Engineer: A glutamate sits in the middle of a helical face on our target, a TfoX/Sxy family protein from Gammaproteobacteria. How does the starting antibody Fv meet it?

The target sequence is MKLRDMKGLGPKTEQQLMAIGIQSPEDLKRIGAVPVFLQLQRTRGTAVSLNFLYALVGAIENKSWQEIAKTEKSRLIQELEGYKEFANHNQDGDSHFTW

The starting Fv is VH: QVQLVQSGAEVKKPGASVKVSCKASGYDFTTRSITWVRQAPGQGLEWMGWITAEYDFTNYAQRLQGRVTMTTDTSTSTAYMELRSLRSDDTAVYYCARKRFYFGGGFTVGLDPWGQGTLVTVSS VL: DIQMTQSPSSLSASVGDRVTITCRASQSSKYGLNWYQQKPGKAPKLLISATSILQSGVPSRFSGSGSGTDFTLTISSLQPDDFATYYCQQSSDITWTFGQGTKLEIK

A model of the two together, with the target as the first chain:
């Protein structure tokens, strides 16, 4: 099964994912949608919409991006905030710091 | 030093509106959400919702839908909570707080630091 | 929405006592559970995040444990500064919920 064959993904998205080292559906599932989305934002130099994040989550969960936006938006925004804070934050002595 | 400093106490009549401010310092306000929590006299904590400027996103408690509006002004690093159509049971101390995240097997979201609180008294 | 039930609602104890406060959620959450301490006239203070992670500056006599829907805050040897109200808090994808509080009073 190719990335383009996942629900809501196509050849253009597959190319974008492969360009940042996501080669398969297994890679996407192992790494997770939020880190992949943030890597795409960092490397492309342009704003990538939240709809794209919803599509990545939908592909992993086999759901439409519209369903993800309706039911998981708050959780995903919290995860985005957490990942960004972790990447940029001076830790309060926390030894669990990894990225 | 991260600090959240809130506007002063207010006295309002039923039917009026109140807008409480929360000025943040010591961190990047644009990428961090502000959460609002209230506490009626002698009662527990009630979550009201949260807002983040980065995604222009708000998430309100269902009980308050239609009466509450949260906004931000990134140029002053200030969050606002407006509660309309006030009733006597809206009398409470209103707190702003910042989310705190932990990485290591999953995110945990807590609130630290908290503002000093703003007493809003609604009386006829 | 997650409902949070703390037990007990109030508790009288003496300095030096071991104190246990429990929190039961109506459903589990992948975010874990947080504990706050609140003294009269003050904002709540985060004590424990992620079920068991002590926040900076919190005395080691505080500990948290639990999994699924059942969680516990323990104070191993109660000190005068520990008399306060304690709240558990769990978030969900949509809402955040506090327990109703446990007031810890000096006996």
């Amino acid at each position: 099964m190719k990335l383009r064959d996942m629900k809501g993904l196509g050849p253009k998205t597959e190319q974008q994912l492969m360009a940042i080292g996501i080669q398969s559906p297994e890679d996407l599932k192992r790494i997770g949608a939020v880190p992949v989305f943030l890597q795409l934002q960092r490397t492309r130099g342009t704003a990538v919409s939240l709809n794209f994040l919803y599509a990545l989550v939908g592909a992993i969960e086999n759901k439409s991006w519209q369903e993800i936006a309706k039911t998981e938006k708050s959780r995903l925004i919290q995860e985005l905030e957490g990942y960004k804070e972790f990447a940029n934050h001076n830790q309060d002595g926390d030894s669990h710091f990894t990225w | 030093q991260v600090q959240l400093v809130q506007s002063g106490a207010e006295v309002k009549k039923p039917g009026a509106s109140v807008k409480v401010s929360c000025k943040a310092s010591g961190y990047d306000f644009t990428t961090r959400s502000i959460t609002w929590v209230r506490q009626a006299p002698g009662q527990g904590l009630e979550w009201m919702g949260w807002i983040t400027a980065e995604y222009d996103f708000t998430n309100y408690a269902q009980r308050l839908q239609g009466r509450v509006t949260m906004t931000t002004d990134t140029s002053t690093s200030t969050a606002y909570m407006e509660l309309r159509s006030l009733r006597s049971d809206d009398t409470a101390v209103y707190y702003c707080a910042r989310k705190r995240f932990y990485f290591g097997g999953g995110f945990t979201v807590g609130l630290d630091p908290w503002g000093q609180g703003t007493l809003v008294t609604v009386s006829s | 929405d997650i409902q949070m039930t703390q037990s007990p609602s109030s508790l009288s104890a003496s300095v030096g006592d071991r104190v246990t406060i429990t929190c039961r959620a109506s459903q589990s959450s992948k975010y874990g559970l947080n504990w706050y301490q609140q003294k009269p006239g003050k904002a709540p203070k985060l004590l424990i995040s992620a079920t068991s992670i002590l926040q900076s500056g919190v005395p080691s006599r505080f500990s948290g444990s639990g999994s699924g829907t059942d969680f516990t805050l323990t104070i191993s040897s109660l000190q005068p500064d520990d008399f306060a109200t304690y709240y558990c808090q769990q978030s969900s994808d949509i809402t955040w919920t506090f327990g109703q509080g446990t007031k810890l009073e000096i006996k």

Analyst: Every structure and binding outcome here comes from computation, with no measurement behind it. Numbering runs sequentially along each chain, and residues without a VH or VL label belong to the target.

That glutamate is E81. It forms salt bridges with VH R32 and VH K99 and hydrogen bonds with VH S33. To one side, CDR-H2 aromatics cover L50, I77 and L80. To the other, CDR-H3 phenylalanines lie along the helix as far as F86. VL D93 pairs with R75.

Engineer: What does VH K99→S do?

Analyst: It is expected to reduce affinity sharply. The CDR-H3 lysine hydrogen-bonds to Q78 as well as pairing with E81, and the serine variant has no reliable docked structure. Serine probably lacks both the reach and the charge for this role.

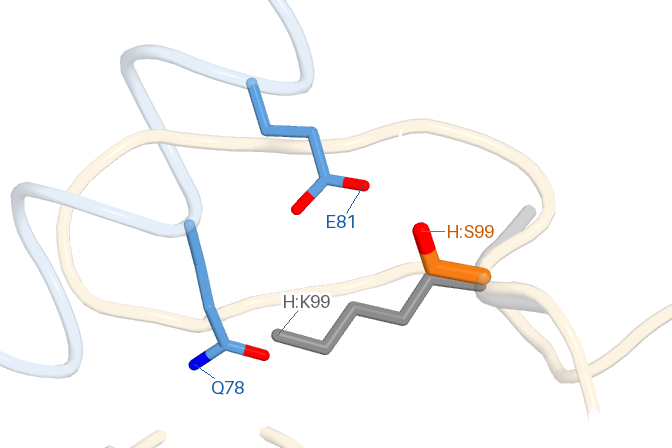
VH K99→S is overlaid on the starting pose near Q78 and E81, with the old side chain gray, the new one orange and target residues blue. In every panel, a dashed line is a polar contact in that particular model; the discussion ignores those that don't recur across predictions.

Engineer: And VH S33→K/Y55→P/F57→N/F103→W?

Analyst: Predicted binding is much weaker, and the complex cannot be modelled with confidence. In the current lead, VH S33 bonds to E81, VH Y55 and VH F57 flank I77, and VH F103 rests on F86. Losing CDR-H2's rings could be costly, but no substitution can be singled out.

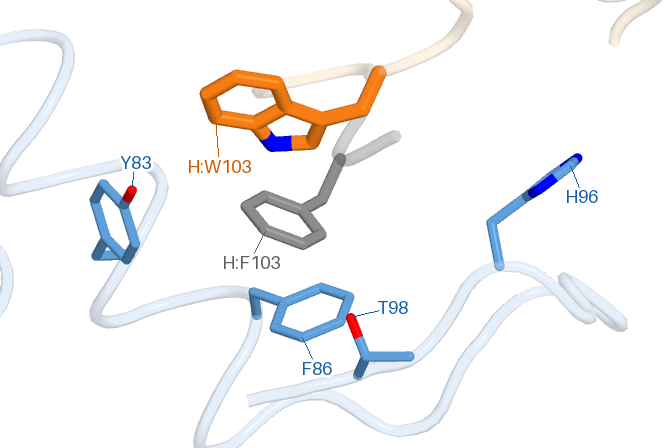
VH F103→W is overlaid on the earlier pose near Y83, F86, H96 and T98.

Engineer: What about VH R32→W?

Analyst: It scores below the current lead. The CDR-H1 arginine bridges E81 and E85, whereas tryptophan finds no lasting contact. VH S33 also loses its backbone bond to E81. VH R100 picks up a salt bridge with E85, apparently too little to compensate.

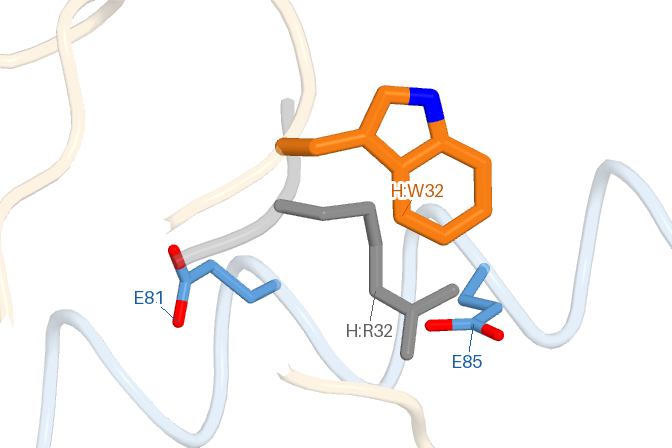
VH R32→W is shown with E81 and E85.

Engineer: How does VH W50→Y/R100→N/F103→Q/F107→H fare?

Analyst: The predicted effect is negative. VH 50 gives up its packing on I77 and only grazes S74. VH 103 keeps little contact with F86, and VH 107 leaves E79, G82 and Y83. VH 100 has no stable contact either way. VH G106 gains a backbone bond to Q78, while VH R32 loses its bridge to E81. Reduced aromatic packing is a plausible shared cause.

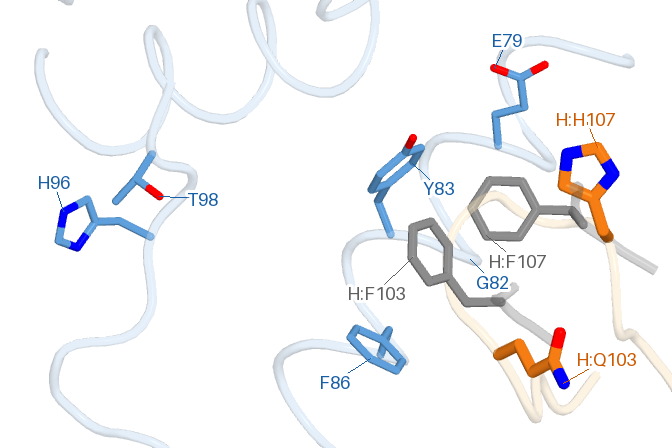
VH F103→Q/F107→H is shown with E79, G82, Y83 and F86.

Engineer: What happens with VH T52→S/VL I94→T?

Analyst: This pair is expected to enhance affinity, and it becomes the current lead. The smaller VH S52 brushes E81 as well as I77, and the more polar VL T94 skims S74 as isoleucine does. VH R32 loses its bridge to E81. These contacts do not explain the gain.

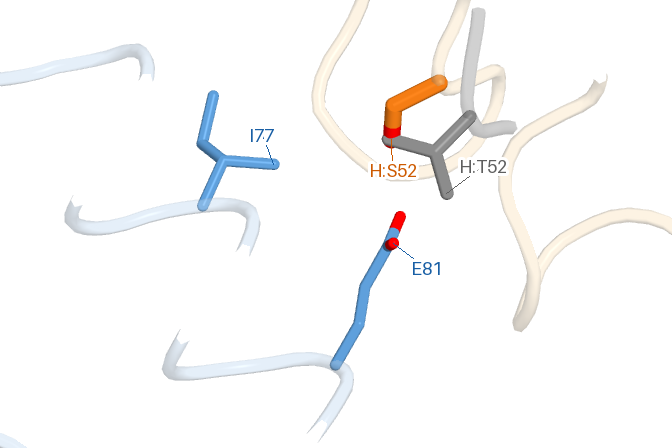
VH T52→S is shown with I77 and E81.

Engineer: And VH F57→L/VL Y31→H?

Analyst: That is expected to be a far weaker binder, with no dependable pose. VH F57 lies across K73, S74 and I77, while VL Y31 only brushes R75, Q78 and E79. Branched leucine may be a poor replacement for a flat ring, though the VL substitution could contribute.

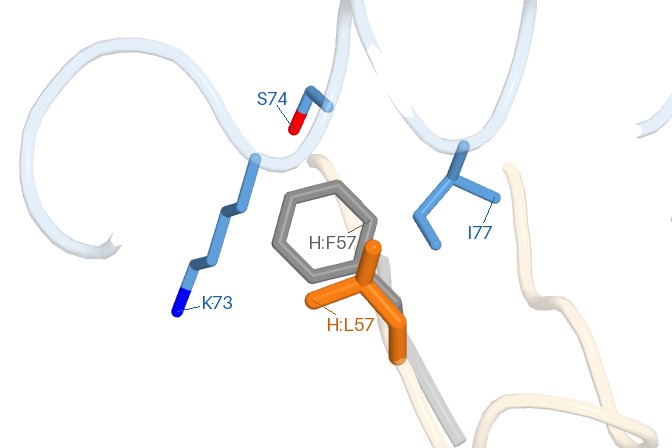
VH F57→L is shown with K73, S74 and I77.

Engineer: What does VH K99→T give?

Analyst: Predicted binding is weaker. Lysine's hydrogen bond to Q78 dwindles to a faint touch. VH W50 now packs against Q78, but VH F101 loses its packing on Q78 and E81 and its backbone bond to E85. Together with the serine result, this suggests a short hydroxyl side chain cannot replace lysine's long reach.

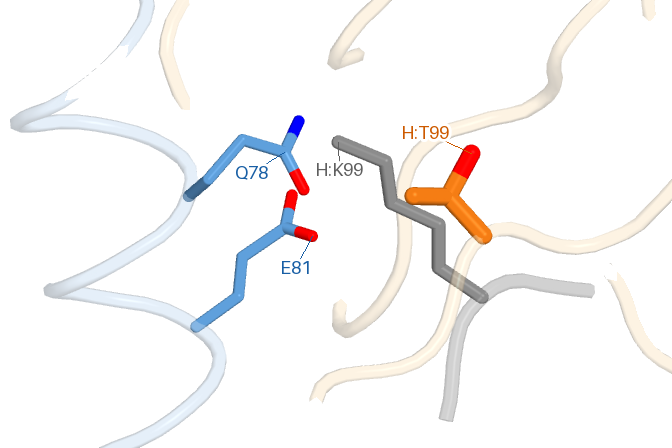
VH K99→T is shown with Q78 and E81.

Engineer: How about VH W50→T/F101→R?

Analyst: It scores far below the current lead and yields no trustworthy complex. VH W50 covers S74 and I77, and VH F101 lies over Q78, E81, G82 and E85. Arginine might seem suited to those glutamates, but the pair removes broad aromatic surfaces that probably matter more.

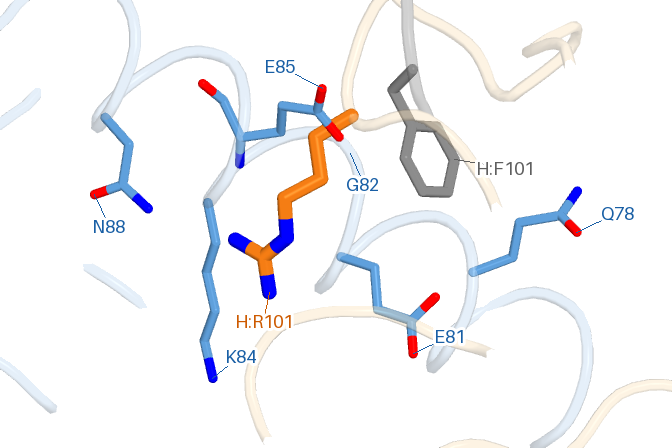
VH F101→R is overlaid on the earlier pose near Q78, E81, G82 and E85.

Engineer: What is the effect of VH S33→N?

Analyst: It is expected to reduce affinity. Asparagine still hydrogen-bonds to E81, but the backbone bond that serine also makes disappears, as does the one from VL D93 to S74. VH S52 gains a bond to E81 and VH F103 packs on G82. Serine's small size may let the backbone approach the glutamate more closely.

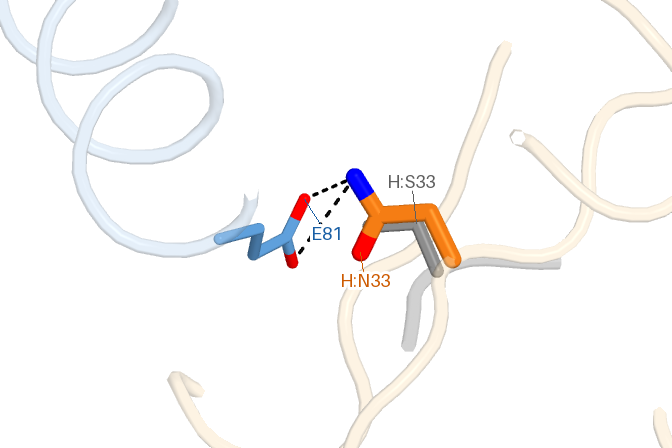
VH S33→N is shown with E81.

Engineer: And VL S92→A?

Analyst: Predicted binding is essentially unchanged, so the current lead stays. This CDR-L3 serine only grazes Q78, and alanine makes no persistent contact. VL D93 again loses its backbone bond to S74, which suggests that neither interaction contributes much.

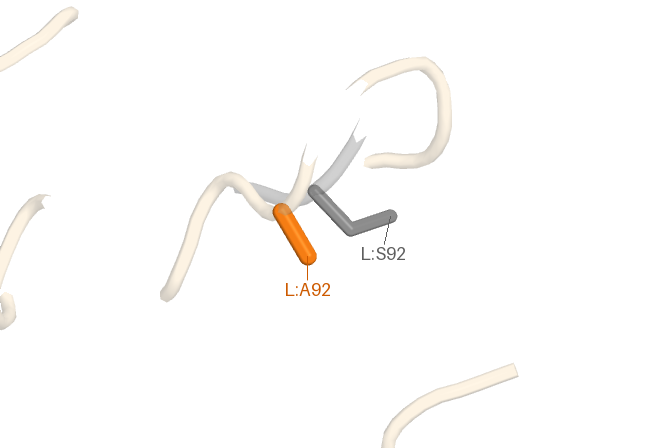
VL S92→A is shown with no target residue close enough to draw.

Engineer: What about VH R32→H/S33→M/Y55→N with VL D93→G?

Analyst: The predicted effect is strongly negative, and no credible pose emerges. The original residues span the site: VH R32 pairs with E85, VH S33 bonds to E81, VH Y55 covers the hydrophobic patch and bonds to K84, and VL D93 meets S74 and R75. Their separate shares cannot be resolved.

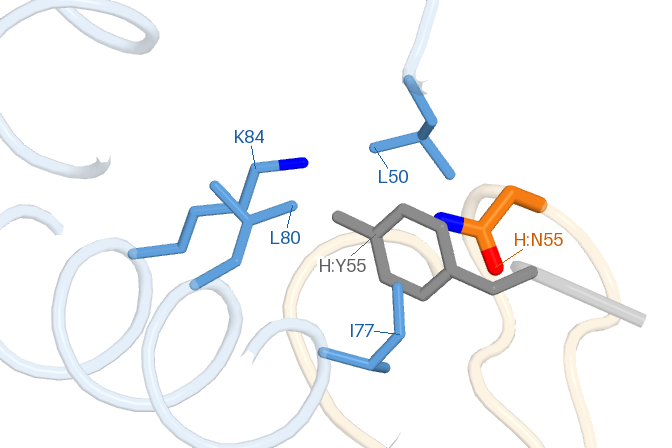
VH Y55→N is shown with L50, I77, L80 and K84.

Engineer: How does VH S52→G/Y55→F/F57→W with VL Y31→R do?

Analyst: It is expected to be a much weaker binder, and its placement is uncertain. Phenylalanine lacks the hydroxyl VH Y55 offers K84, and tryptophan may crowd the surface at K73, S74 and I77. VH S52 and VL Y31 make only light contacts in the current lead, though arginine could repel nearby R75. These remain untested explanations.

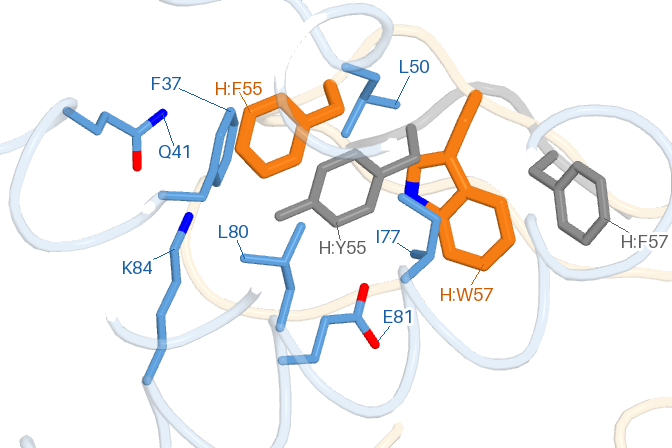
VH Y55→F/F57→W is shown with L50, I77, L80 and K84.

Engineer: What does VH F57→H do?

Analyst: Predicted binding is stronger, making this the current lead. Histidine keeps the packing on K73, S74 and I77 and adds a hydrogen bond to S74. VH N59 shifts from bonding with S74 to packing against it, and VL D93 loses its backbone bond there. A compact, polar ring seems to suit this partly polar surface.

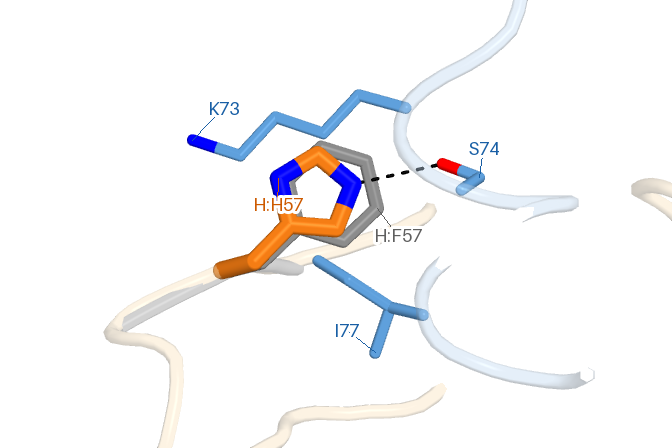
VH F57→H is shown with K73, S74 and I77.

Engineer: And VH F101→L/F107→I?

Analyst: The variant scores far below the current lead. Leucine keeps E81 and G82 but loses Q78 and E85, including the backbone bond. Isoleucine drops VH 107's contact with G82, which VH F103 now touches, and VH K99 loses its bond to Q78. Glycine leaves a flat stretch of helix that rings probably cover better than branched side chains.

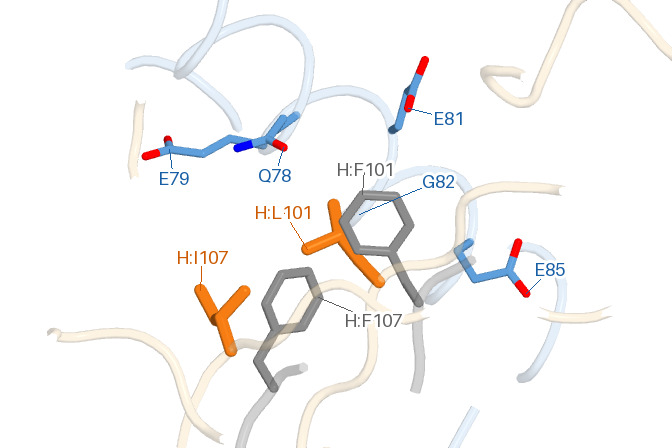
VH F101→L/F107→I is shown with Q78, E81, G82 and E85.

Engineer: What about VH S52→G alone?

Analyst: It is expected to reduce affinity. Serine lightly touches I77 and E81, and glycine makes no sustained contact. So small a loss explains little, although glycine may also loosen CDR-H2.

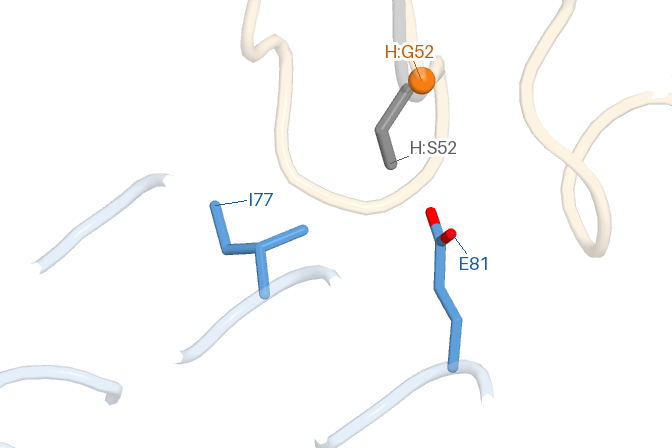
VH S52→G is shown with I77 and E81.

Engineer: How does VH S52→A/Y55→F/F101→S with VL T94→I compare?

Analyst: The predicted effect is negative. VH A52 keeps serine's light contacts. VH F55 holds the hydrophobic patch but loses the bond to K84. VH S101 retains E81 and the backbone bond to E85, yet gives up packing on Q78, G82 and E85. VH N59 and VH F103 also lose some packing. These losses seem to outweigh VL I94 settling against S74 and new backbone bonds from VH S33 to E81 and VL S92 to Q78.

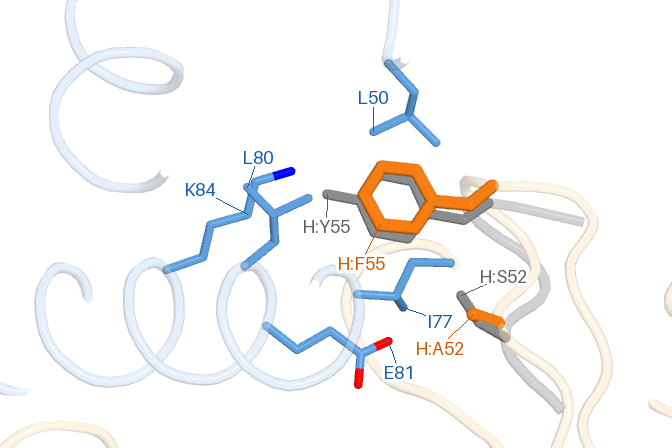
VH Y55→F/S52→A is shown with L50, I77, L80, E81 and K84.

Engineer: And VH R32→L/F101→Y/F107→Y with VL Y31→A?

Analyst: This is expected to be a stronger binder, and it becomes the current lead. VH Y101 keeps the phenylalanine's contacts and adds a hydrogen bond to E81. VH L32 packs on E85 without arginine's salt bridge, while VH Y107 and VL A31 have no lasting contact. VH S33 regains its backbone bond to E81, and VH R100 packs on E85 as VH F103 leaves it. VH K99 loses its bridge to E81. The new hydroxyl is an attractive explanation, but no variant isolates it.

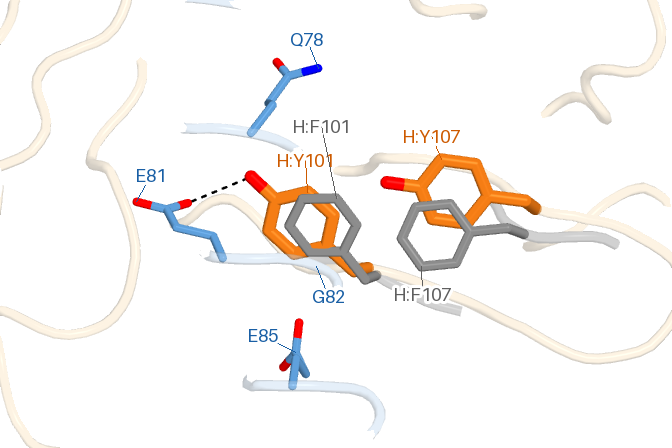
VH F101→Y/F107→Y is shown with Q78, E81, G82 and E85.

Engineer: Which design is best overall?

Analyst: That last variant, which carries VH R32→L/T52→S/F57→H/F101→Y/F107→Y and VL Y31→A/I94→T. Its predicted binding is far stronger than the starting design's, and its interface is modelled with confidence.

Its sequence is VH: QVQLVQSGAEVKKPGASVKVSCKASGYDFTTLSITWVRQAPGQGLEWMGWISAEYDHTNYAQRLQGRVTMTTDTSTSTAYMELRSLRSDDTAVYYCARKRYYFGGGYTVGLDPWGQGTLVTVSS VL: DIQMTQSPSSLSASVGDRVTITCRASQSSKAGLNWYQQKPGKAPKLLISATSILQSGVPSRFSGSGSGTDFTLTISSLQPDDFATYYCQQSSDTTWTFGQGTKLEIK

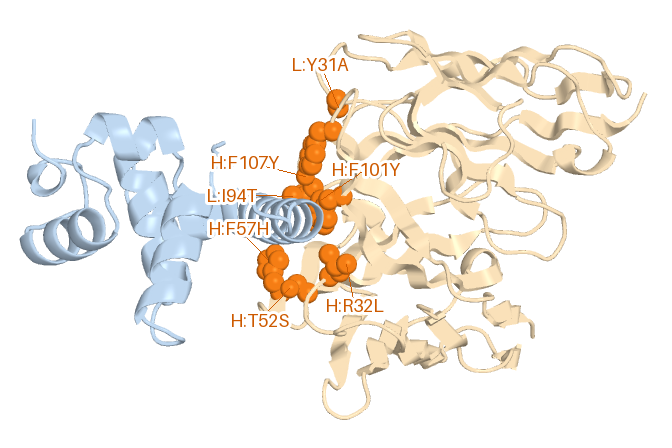
The final complex is shown with the target pale blue, the binder pale orange and side chains that differ from the start as orange spheres.

Engineer: So what does this target want from a binder?

Analyst: The predictions favor hydrogen-bond donors around E81, supplied by a small serine at VH 33 and a tyrosine at VH 101 whose ring lies along the helix. Lysine is preferred at VH 99, where it reaches Q78. E85 accepts leucine at VH 32, with VH R100 providing the salt bridge.

Around I77 they favor rings: tryptophan at VH 50, tyrosine at VH 55 to cover L50 and L80 and bond to K84, and histidine at VH 57 to bond to S74. Serine suits VH 52. The best design also keeps VH E54 against K84, VH F103 against F86, and VL D93 and VL T94 against Q78, S74 and R75.

The substitutions to avoid are short side chains at VH 99, tryptophan at VH 32, asparagine at VH 33 and glycine at VH 52. Variants that strip rings from CDR-H2 or CDR-H3 also score lower, though that evidence comes from combined substitutions.